Engineer: The target is the bacterial CRISPR-associated endoribonuclease Cas2: MAEKHWHLITYDVRDPKRLRKVARALEGYGTRIQYSVFRCRLDPRAMEKLHWELNKLMEAEDDLLVIPLCPGCAAKVPTHSSGDQSDWGQPPPTFQIL

The starting minibinder is: SEAQALAFALALANLWLAEQWLKRNKPSSPEVVERVFREMDRIVIDLYRSGSISGDDFDALREYAKSIYENAIRENGLEPQIDPDEVFRRQ

This is the structural model for those sequences.
Amino acid sequence: MAEKHWHLITYDVRDPKRLRKVARALEGYGTRIQYSVFRCRLDPRAMEKLHWELNKLMEAEDDLLVIPLCPGCAAKVPTHSSGDQSDWGQPPPTFQIL
Amino acid sequence: SEAQALAFALALANLWLAEQWLKRNKPSSPEVVERVFREMDRIVIDLYRSGSISGDDFDALREYAKSIYENAIRENGLEPQIDPDEVFRRQ
């Protein structure tokens, strides 16, 4: 039986409309922890489906990074549950400290 | 440790985002590239000082930040304003 594993998914999408579509797709799979960074718990089939969905939304100029996480590491990930989701459609002005 | 592996992954994601920003914006000012480098180094230092990443992960992330700086300076035809190795030695 294929187990679910946590993945850290980050993206750089150059078009604001595509950016919002990518973020909305990821919201169906996991939780945003930073502006362009999601944490998603996926088995291999779900990861493959998500990757396929993102590829359909993204263009050649866009980039995606997927970092698989060990099971113990994922249990300790703090989430930013600020509740201020109105700002997630805006690019962050600077980089964030973890 | 497992917690350290996660902090490393998050730091890597942030450095990667900084790299994408530099590639997209292609700054014409070496001071802009220097500021991005110093932000990357600050993130990595803060994680190391808090015990969130190992010394090996700290070294790896700093080498990545250095490569991002050097590539951005070279690809944009800029004059470097800092030496990353000297910055690393002062800390």

Analyst: All structures and binding outcomes here are computed predictions, not laboratory measurements.

Engineer: The first round changes binder alanine 9 to glutamate. What happens?

Analyst: It ranks far worse. Ala9, in helix 1, rests against the target's Leu8 and Ile67, and with glutamate no reliable complex is predicted. A larger, charged side chain probably cannot settle on that hydrophobic patch.

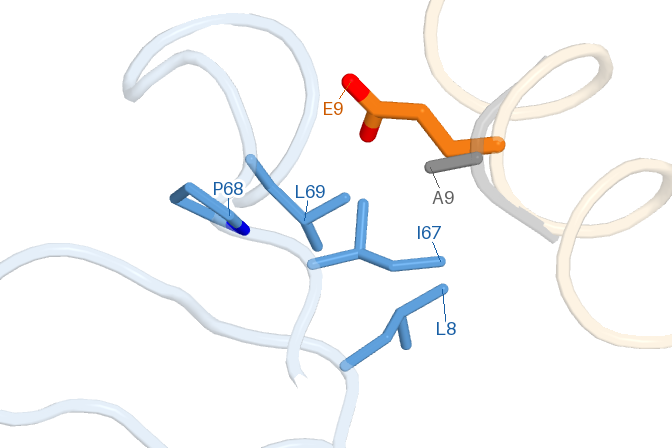
Alanine 9 to glutamate near target Leu8 and Ile67, with the old side chain gray, the new one orange and target residues blue. Dashes in these pictures mark polar contacts in a single prediction; the text follows the consensus of the predictions, so the two can differ.

Engineer: What about glutamine 20 to methionine, lysine 26 to arginine and serine 67 to glycine together?

Analyst: The trio ranks better and becomes the current lead. In helix 1, Met20 keeps glutamine's contact with target Asp12 and adds Asp63. Loop position 26 still has no steady partner, while Gly67 in helix 3 newly grazes target His80. The binder shifts, and its Ala18 and Val36 leave target Phe95. No single mutation can take the credit.

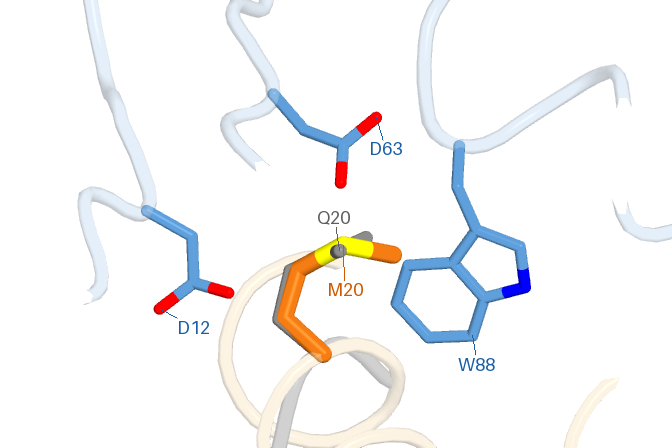
Glutamine 20 to methionine near target Asp12, Asp63 and Trp88, with the old binder overlaid on the new pose.

Engineer: Next come alanine 9 to isoleucine, asparagine 14 to glutamine and tryptophan 16 to phenylalanine.

Analyst: The calculation strongly disfavors them and finds no convincing placement. In the current lead, Ala9 sits on target Leu8 and Ile67, Asn14 hydrogen-bonds to target Gln34, and Trp16 covers target Thr10 to Asp12 and Asp63 to Leu65. Crowding, altered reach or the smaller ring could each be responsible.

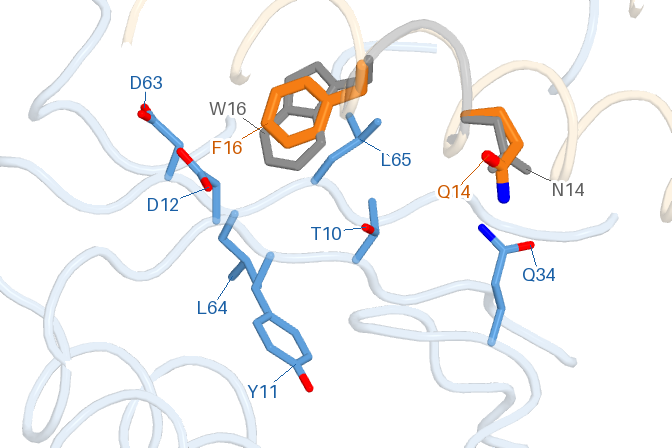
Tryptophan 16 to phenylalanine and asparagine 14 to glutamine, overlaid on the earlier pose near target Thr10, Gln34 and Leu65.

Engineer: How does glutamate 75 to arginine fare?

Analyst: It ranks about the same and is not kept. The pose moves, but neither side chain at this helix 3 position holds a target contact, which may be why reversing the charge matters little.

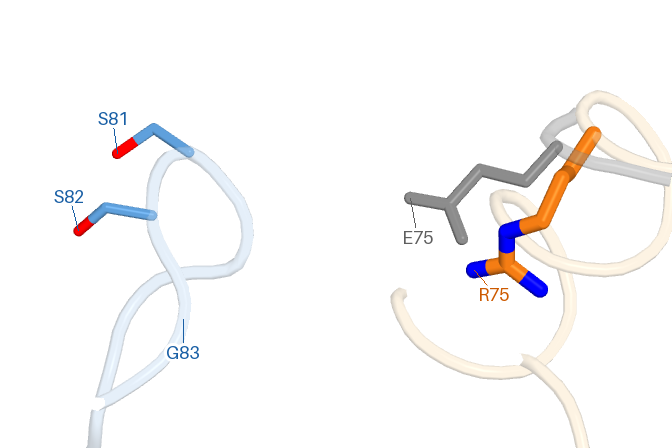
Glutamate 75 to arginine near target Ser81, Ser82 and Gly83.

Engineer: And alanine 5 to leucine, leucine 17 to arginine and arginine 24 to proline?

Analyst: That variant is predicted to bind worse. Where Ala5 only brushed target Leu69, Leu5 lies against Leu69 and Cys70. Arg17 replaces leucine's faint contacts with packing on target Tyr35 and hydrogen bonds to Ser36 and the Tyr11 backbone. However, Pro24 loses arginine's salt bridge to target Asp12, and proline tends to disrupt helices. Those costs plausibly outweigh the gains, though the mutations are not separated.

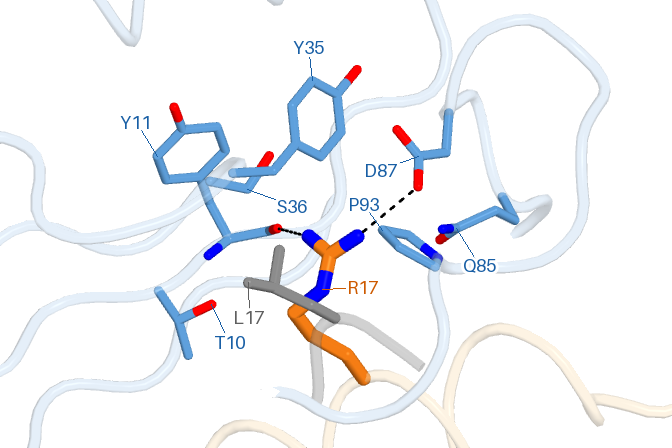
Leucine 17 to arginine near target Tyr11, Tyr35 and Ser36.

Engineer: What does asparagine 14 to arginine do?

Analyst: It is predicted to diminish binding. The hydrogen bond to target Gln34 disappears, and in a shifted pose the arginine meets target Ile97 and bonds to the Leu98 backbone. These new contacts seem a poor substitute.

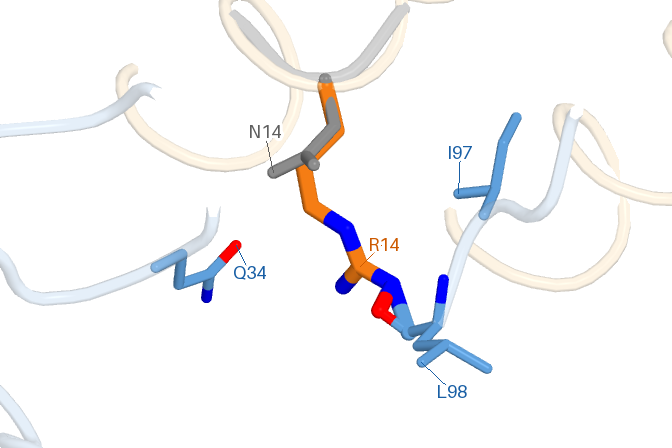
Asparagine 14 to arginine near target Gln34, Ile97 and Leu98, with the old binder overlaid on the new pose.

Engineer: And arginine 24 to isoleucine?

Analyst: It ranks far worse. The binder's Arg24 pairs with target Asp12, despite lying near the target's positive Arg14. Isoleucine cannot form that salt bridge, and no dependable pose remains. Together with the proline variant, this suggests the charge pair anchors helix 1.

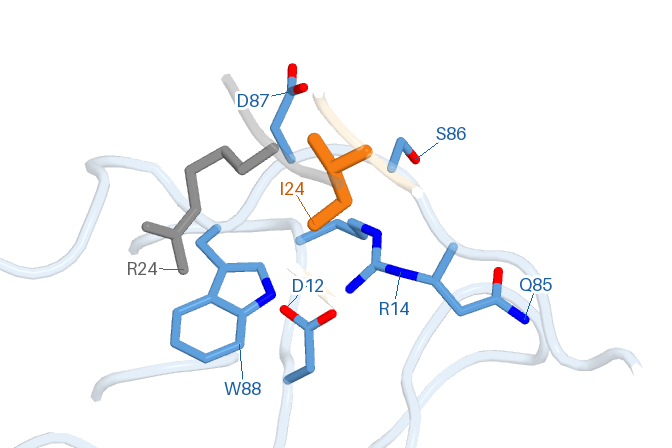
Arginine 24 to isoleucine near target Asp12 and Arg14.

Engineer: The next round changes asparagine 71 to threonine.

Analyst: Predicted binding is essentially unchanged, so asparagine stays. From helix 3 it only skims target His80, Ser81 and Ser82. Threonine gives up those light contacts, apparently at little cost.

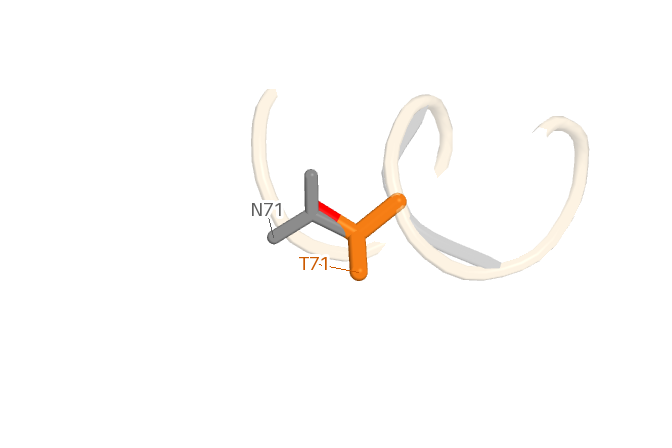
Asparagine 71 to threonine, with the old binder overlaid on the new pose and no target residue close enough to draw.

Engineer: What about glutamine 91 to arginine?

Analyst: The calculation is indifferent, and the current lead stands. This is the binder's terminal loop residue, and it has no stable target contact in either form.

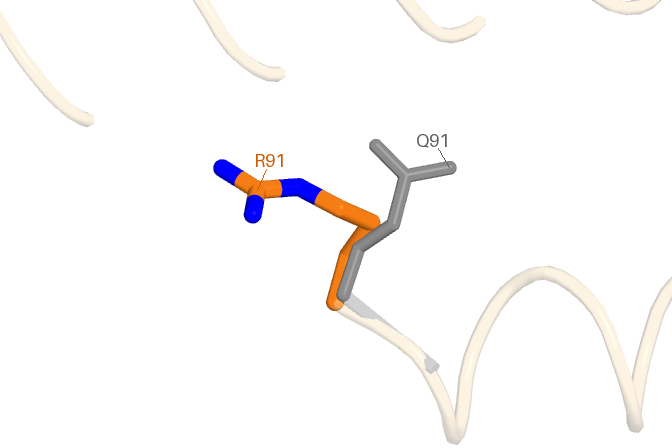
Glutamine 91 to arginine, with the old binder overlaid on the new pose and no target residue in range.

Engineer: Now leucine 17 to tyrosine, methionine 20 to lysine and glutamate 75 to threonine.

Analyst: Together they are computed to be very unfavorable. Unlike the loosely touching leucine, Tyr17 hydrogen-bonds to target Thr10 and the Tyr11 backbone and presses against Tyr11 and Asp12. Lys20 leaves target Asp12 but forms a salt bridge with Asp63, and position 75 stays unengaged. The pose shifts, but these contacts do not explain the drop.

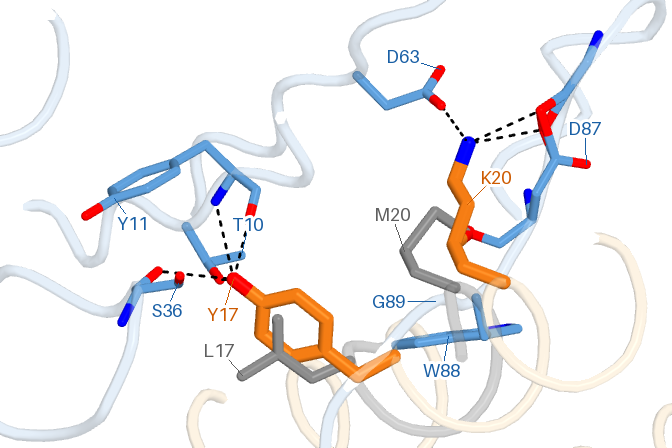
Leucine 17 to tyrosine and methionine 20 to lysine near target Thr10, Tyr11 and Asp63.

Engineer: How does leucine 6 to phenylalanine rank?

Analyst: About level with the current lead, so it is set aside. Leu6 in helix 1 lightly touches target Leu8, Arg39 and Leu69. The ring packs against these and Ile33, and the shifted binder also picks up target Phe95. More contact brings no predicted advantage here.

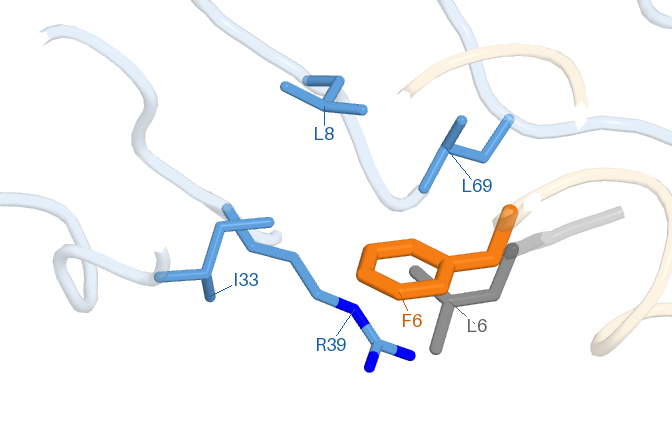
Leucine 6 to phenylalanine near target Leu8, Ile33, Arg39 and Leu69.

Engineer: And glutamate 75 to glutamine?

Analyst: It is computed to be neutral and is not adopted. Glutamine, like glutamate, finds no lasting partner, although the binder moves and its Phe8 meets target Ala75. Removing the charge alone seems to do little.

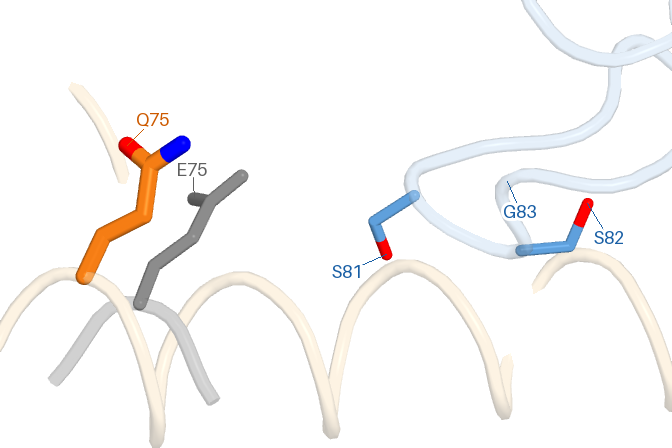
Glutamate 75 to glutamine near target Ser81, Ser82 and Gly83.

Engineer: What about methionine 20 to lysine by itself?

Analyst: It ranks about the same, and methionine stays. Lysine preserves the packing on target Asp12 and Asp63 and adds a salt bridge to Asp63, perhaps offset by the cost of shedding water. The earlier triple mutant's drop therefore probably involves Tyr17, Thr75 or the combination.

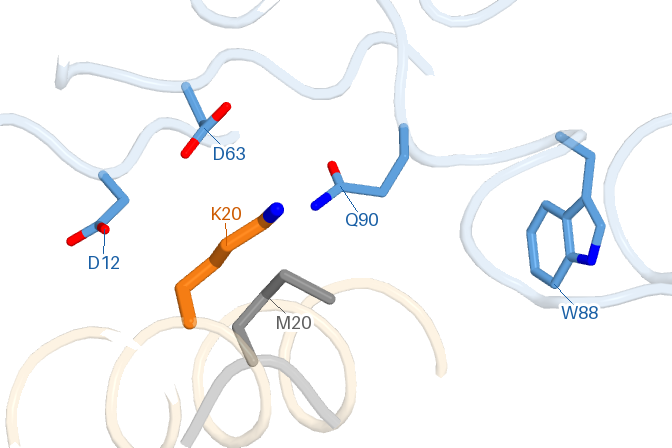
Methionine 20 to lysine near target Asp12 and Asp63.

Engineer: And glutamate 75 to alanine?

Analyst: This is predicted to boost binding and joins the current lead. Glutamate had no steady contact, whereas alanine nestles against target Trp88. The pose adjusts, and binder Ala5 gains packing on target Leu69, Cys70 and Pro71. Since arginine and glutamine made no difference, a small nonpolar side chain is probably what suits the tryptophan ring.

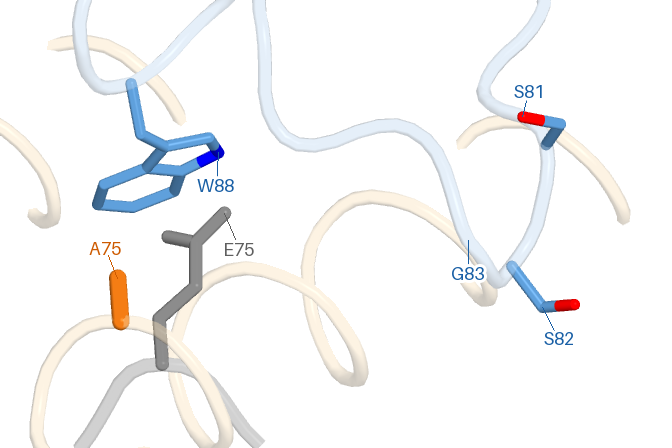
Glutamate 75 to alanine near target Gly83 and Trp88.

Engineer: What does asparagine 14 to glutamine do alone?

Analyst: It is predicted to bind far worse. The hydrogen bond to target Gln34 survives, but binder Ala5 loses target Pro71, binder Phe8 loses target Cys73, and binder Lys23 loses its hydrogen bond to the target's Asp87 backbone. Keeping the Gln34 bond with a longer side chain may strain the fit elsewhere.

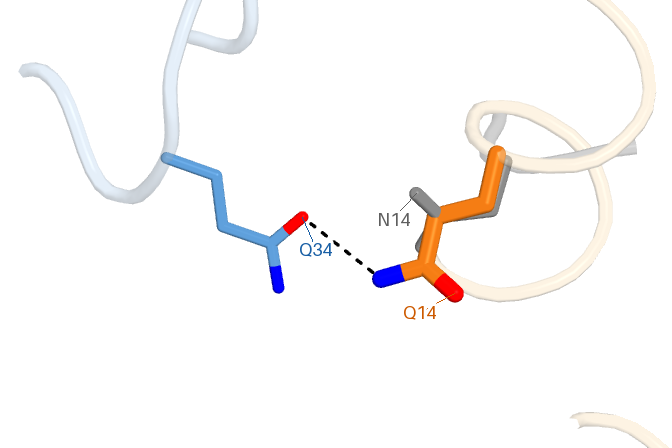
Asparagine 14 to glutamine beside target Gln34.

Engineer: Next is aspartate 57 to glutamine.

Analyst: The calculation favors it, and it is carried forward. Asp57 in helix 3 touched target Gly72 and hydrogen-bonded to the backbone of Cys73 and Ala74. Glutamine instead leans on target Ala75. Binder Glu2, Phe8 and Leu12 gain target Pro71, Ala75 and Val77 respectively, while binder Ala5 loses target Leu69 and Cys70, and Phe8 loses target Cys73. The neutral side chain may let this target loop settle more comfortably between the helices.

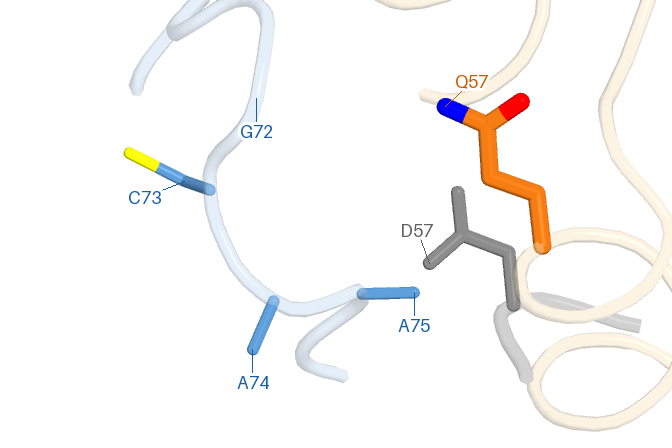
Aspartate 57 to glutamine near target Gly72, Cys73, Ala74 and Ala75.

Engineer: How about leucine 10 to methionine?

Analyst: The ranking hardly moves, so leucine remains. Methionine turns glancing helix 1 contacts with target Leu8, Ile33 and Gln34 into firmer packing, but either hydrophobic residue appears adequate.

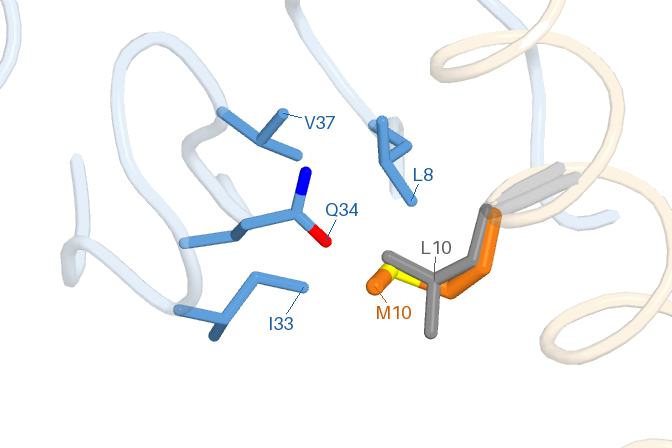
Leucine 10 to methionine near target Leu8, Ile33, Gln34 and Val37.

Engineer: And leucine 6 to phenylalanine on the current lead?

Analyst: Again it is predicted to bind about equally and is not kept. Leu6 now rests on target Leu69, and phenylalanine exchanges that for target Ile33, while binder Asn71 loses target His80. It looks like an even hydrophobic trade.

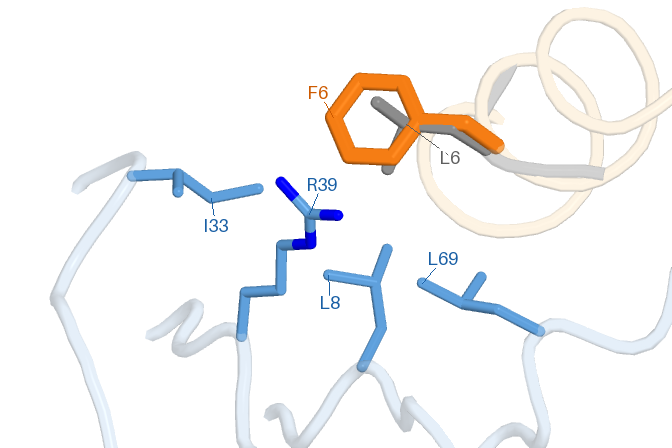
Leucine 6 to phenylalanine near target Ile33 and Leu69.

Engineer: Which design is best overall?

Analyst: The one combining glutamine 20 to methionine, lysine 26 to arginine, aspartate 57 to glutamine, serine 67 to glycine and glutamate 75 to alanine. It ranks far better than the start, and its interface is predicted with confidence.

Its sequence is: SEAQALAFALALANLWLAEMWLKRNRPSSPEVVERVFREMDRIVIDLYRSGSISGDQFDALREYAKGIYENAIRANGLEPQIDPDEVFRRQ

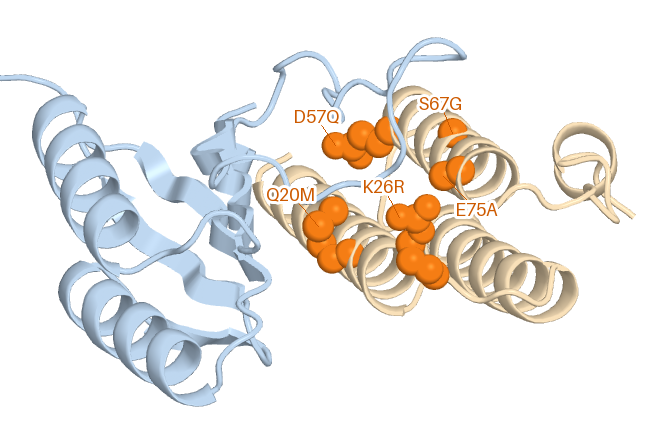
The final complex, with the target pale blue, the binder pale orange and side chains that differ from the start as orange spheres.

Engineer: So what does this target want from a binder?

Analyst: The predictions favor a first helix fitted closely to the target's strands, with small Ala9 on target Leu8 and Ile67, Ala13 on target Thr10, and broad Trp16 across the strands bearing target Tyr11 and Leu64. They also favor the short amide of Asn14 at target Gln34 and positive Arg24 at target Asp12. Binder position 20 accepts methionine or lysine, and positions 6 and 10 tolerate the hydrophobic swaps tried.

Along the target's loops, the favored design puts neutral Gln57 on target Ala75 and aromatic Tyr64 on target Val77, Pro78 and His80. Binder Leu22, Lys23, Arg26, Asn71, Ala72 and the small Ala75 gather around target Trp88, with Arg26 also forming a salt bridge to target Asp87.

The predictions argue against glutamate at binder position 9, longer side chains at 14 and losing arginine at 24. Arginine and tyrosine at 17 are suspect, though seen only alongside other mutations. Extra contacts alone do not reliably improve predicted binding.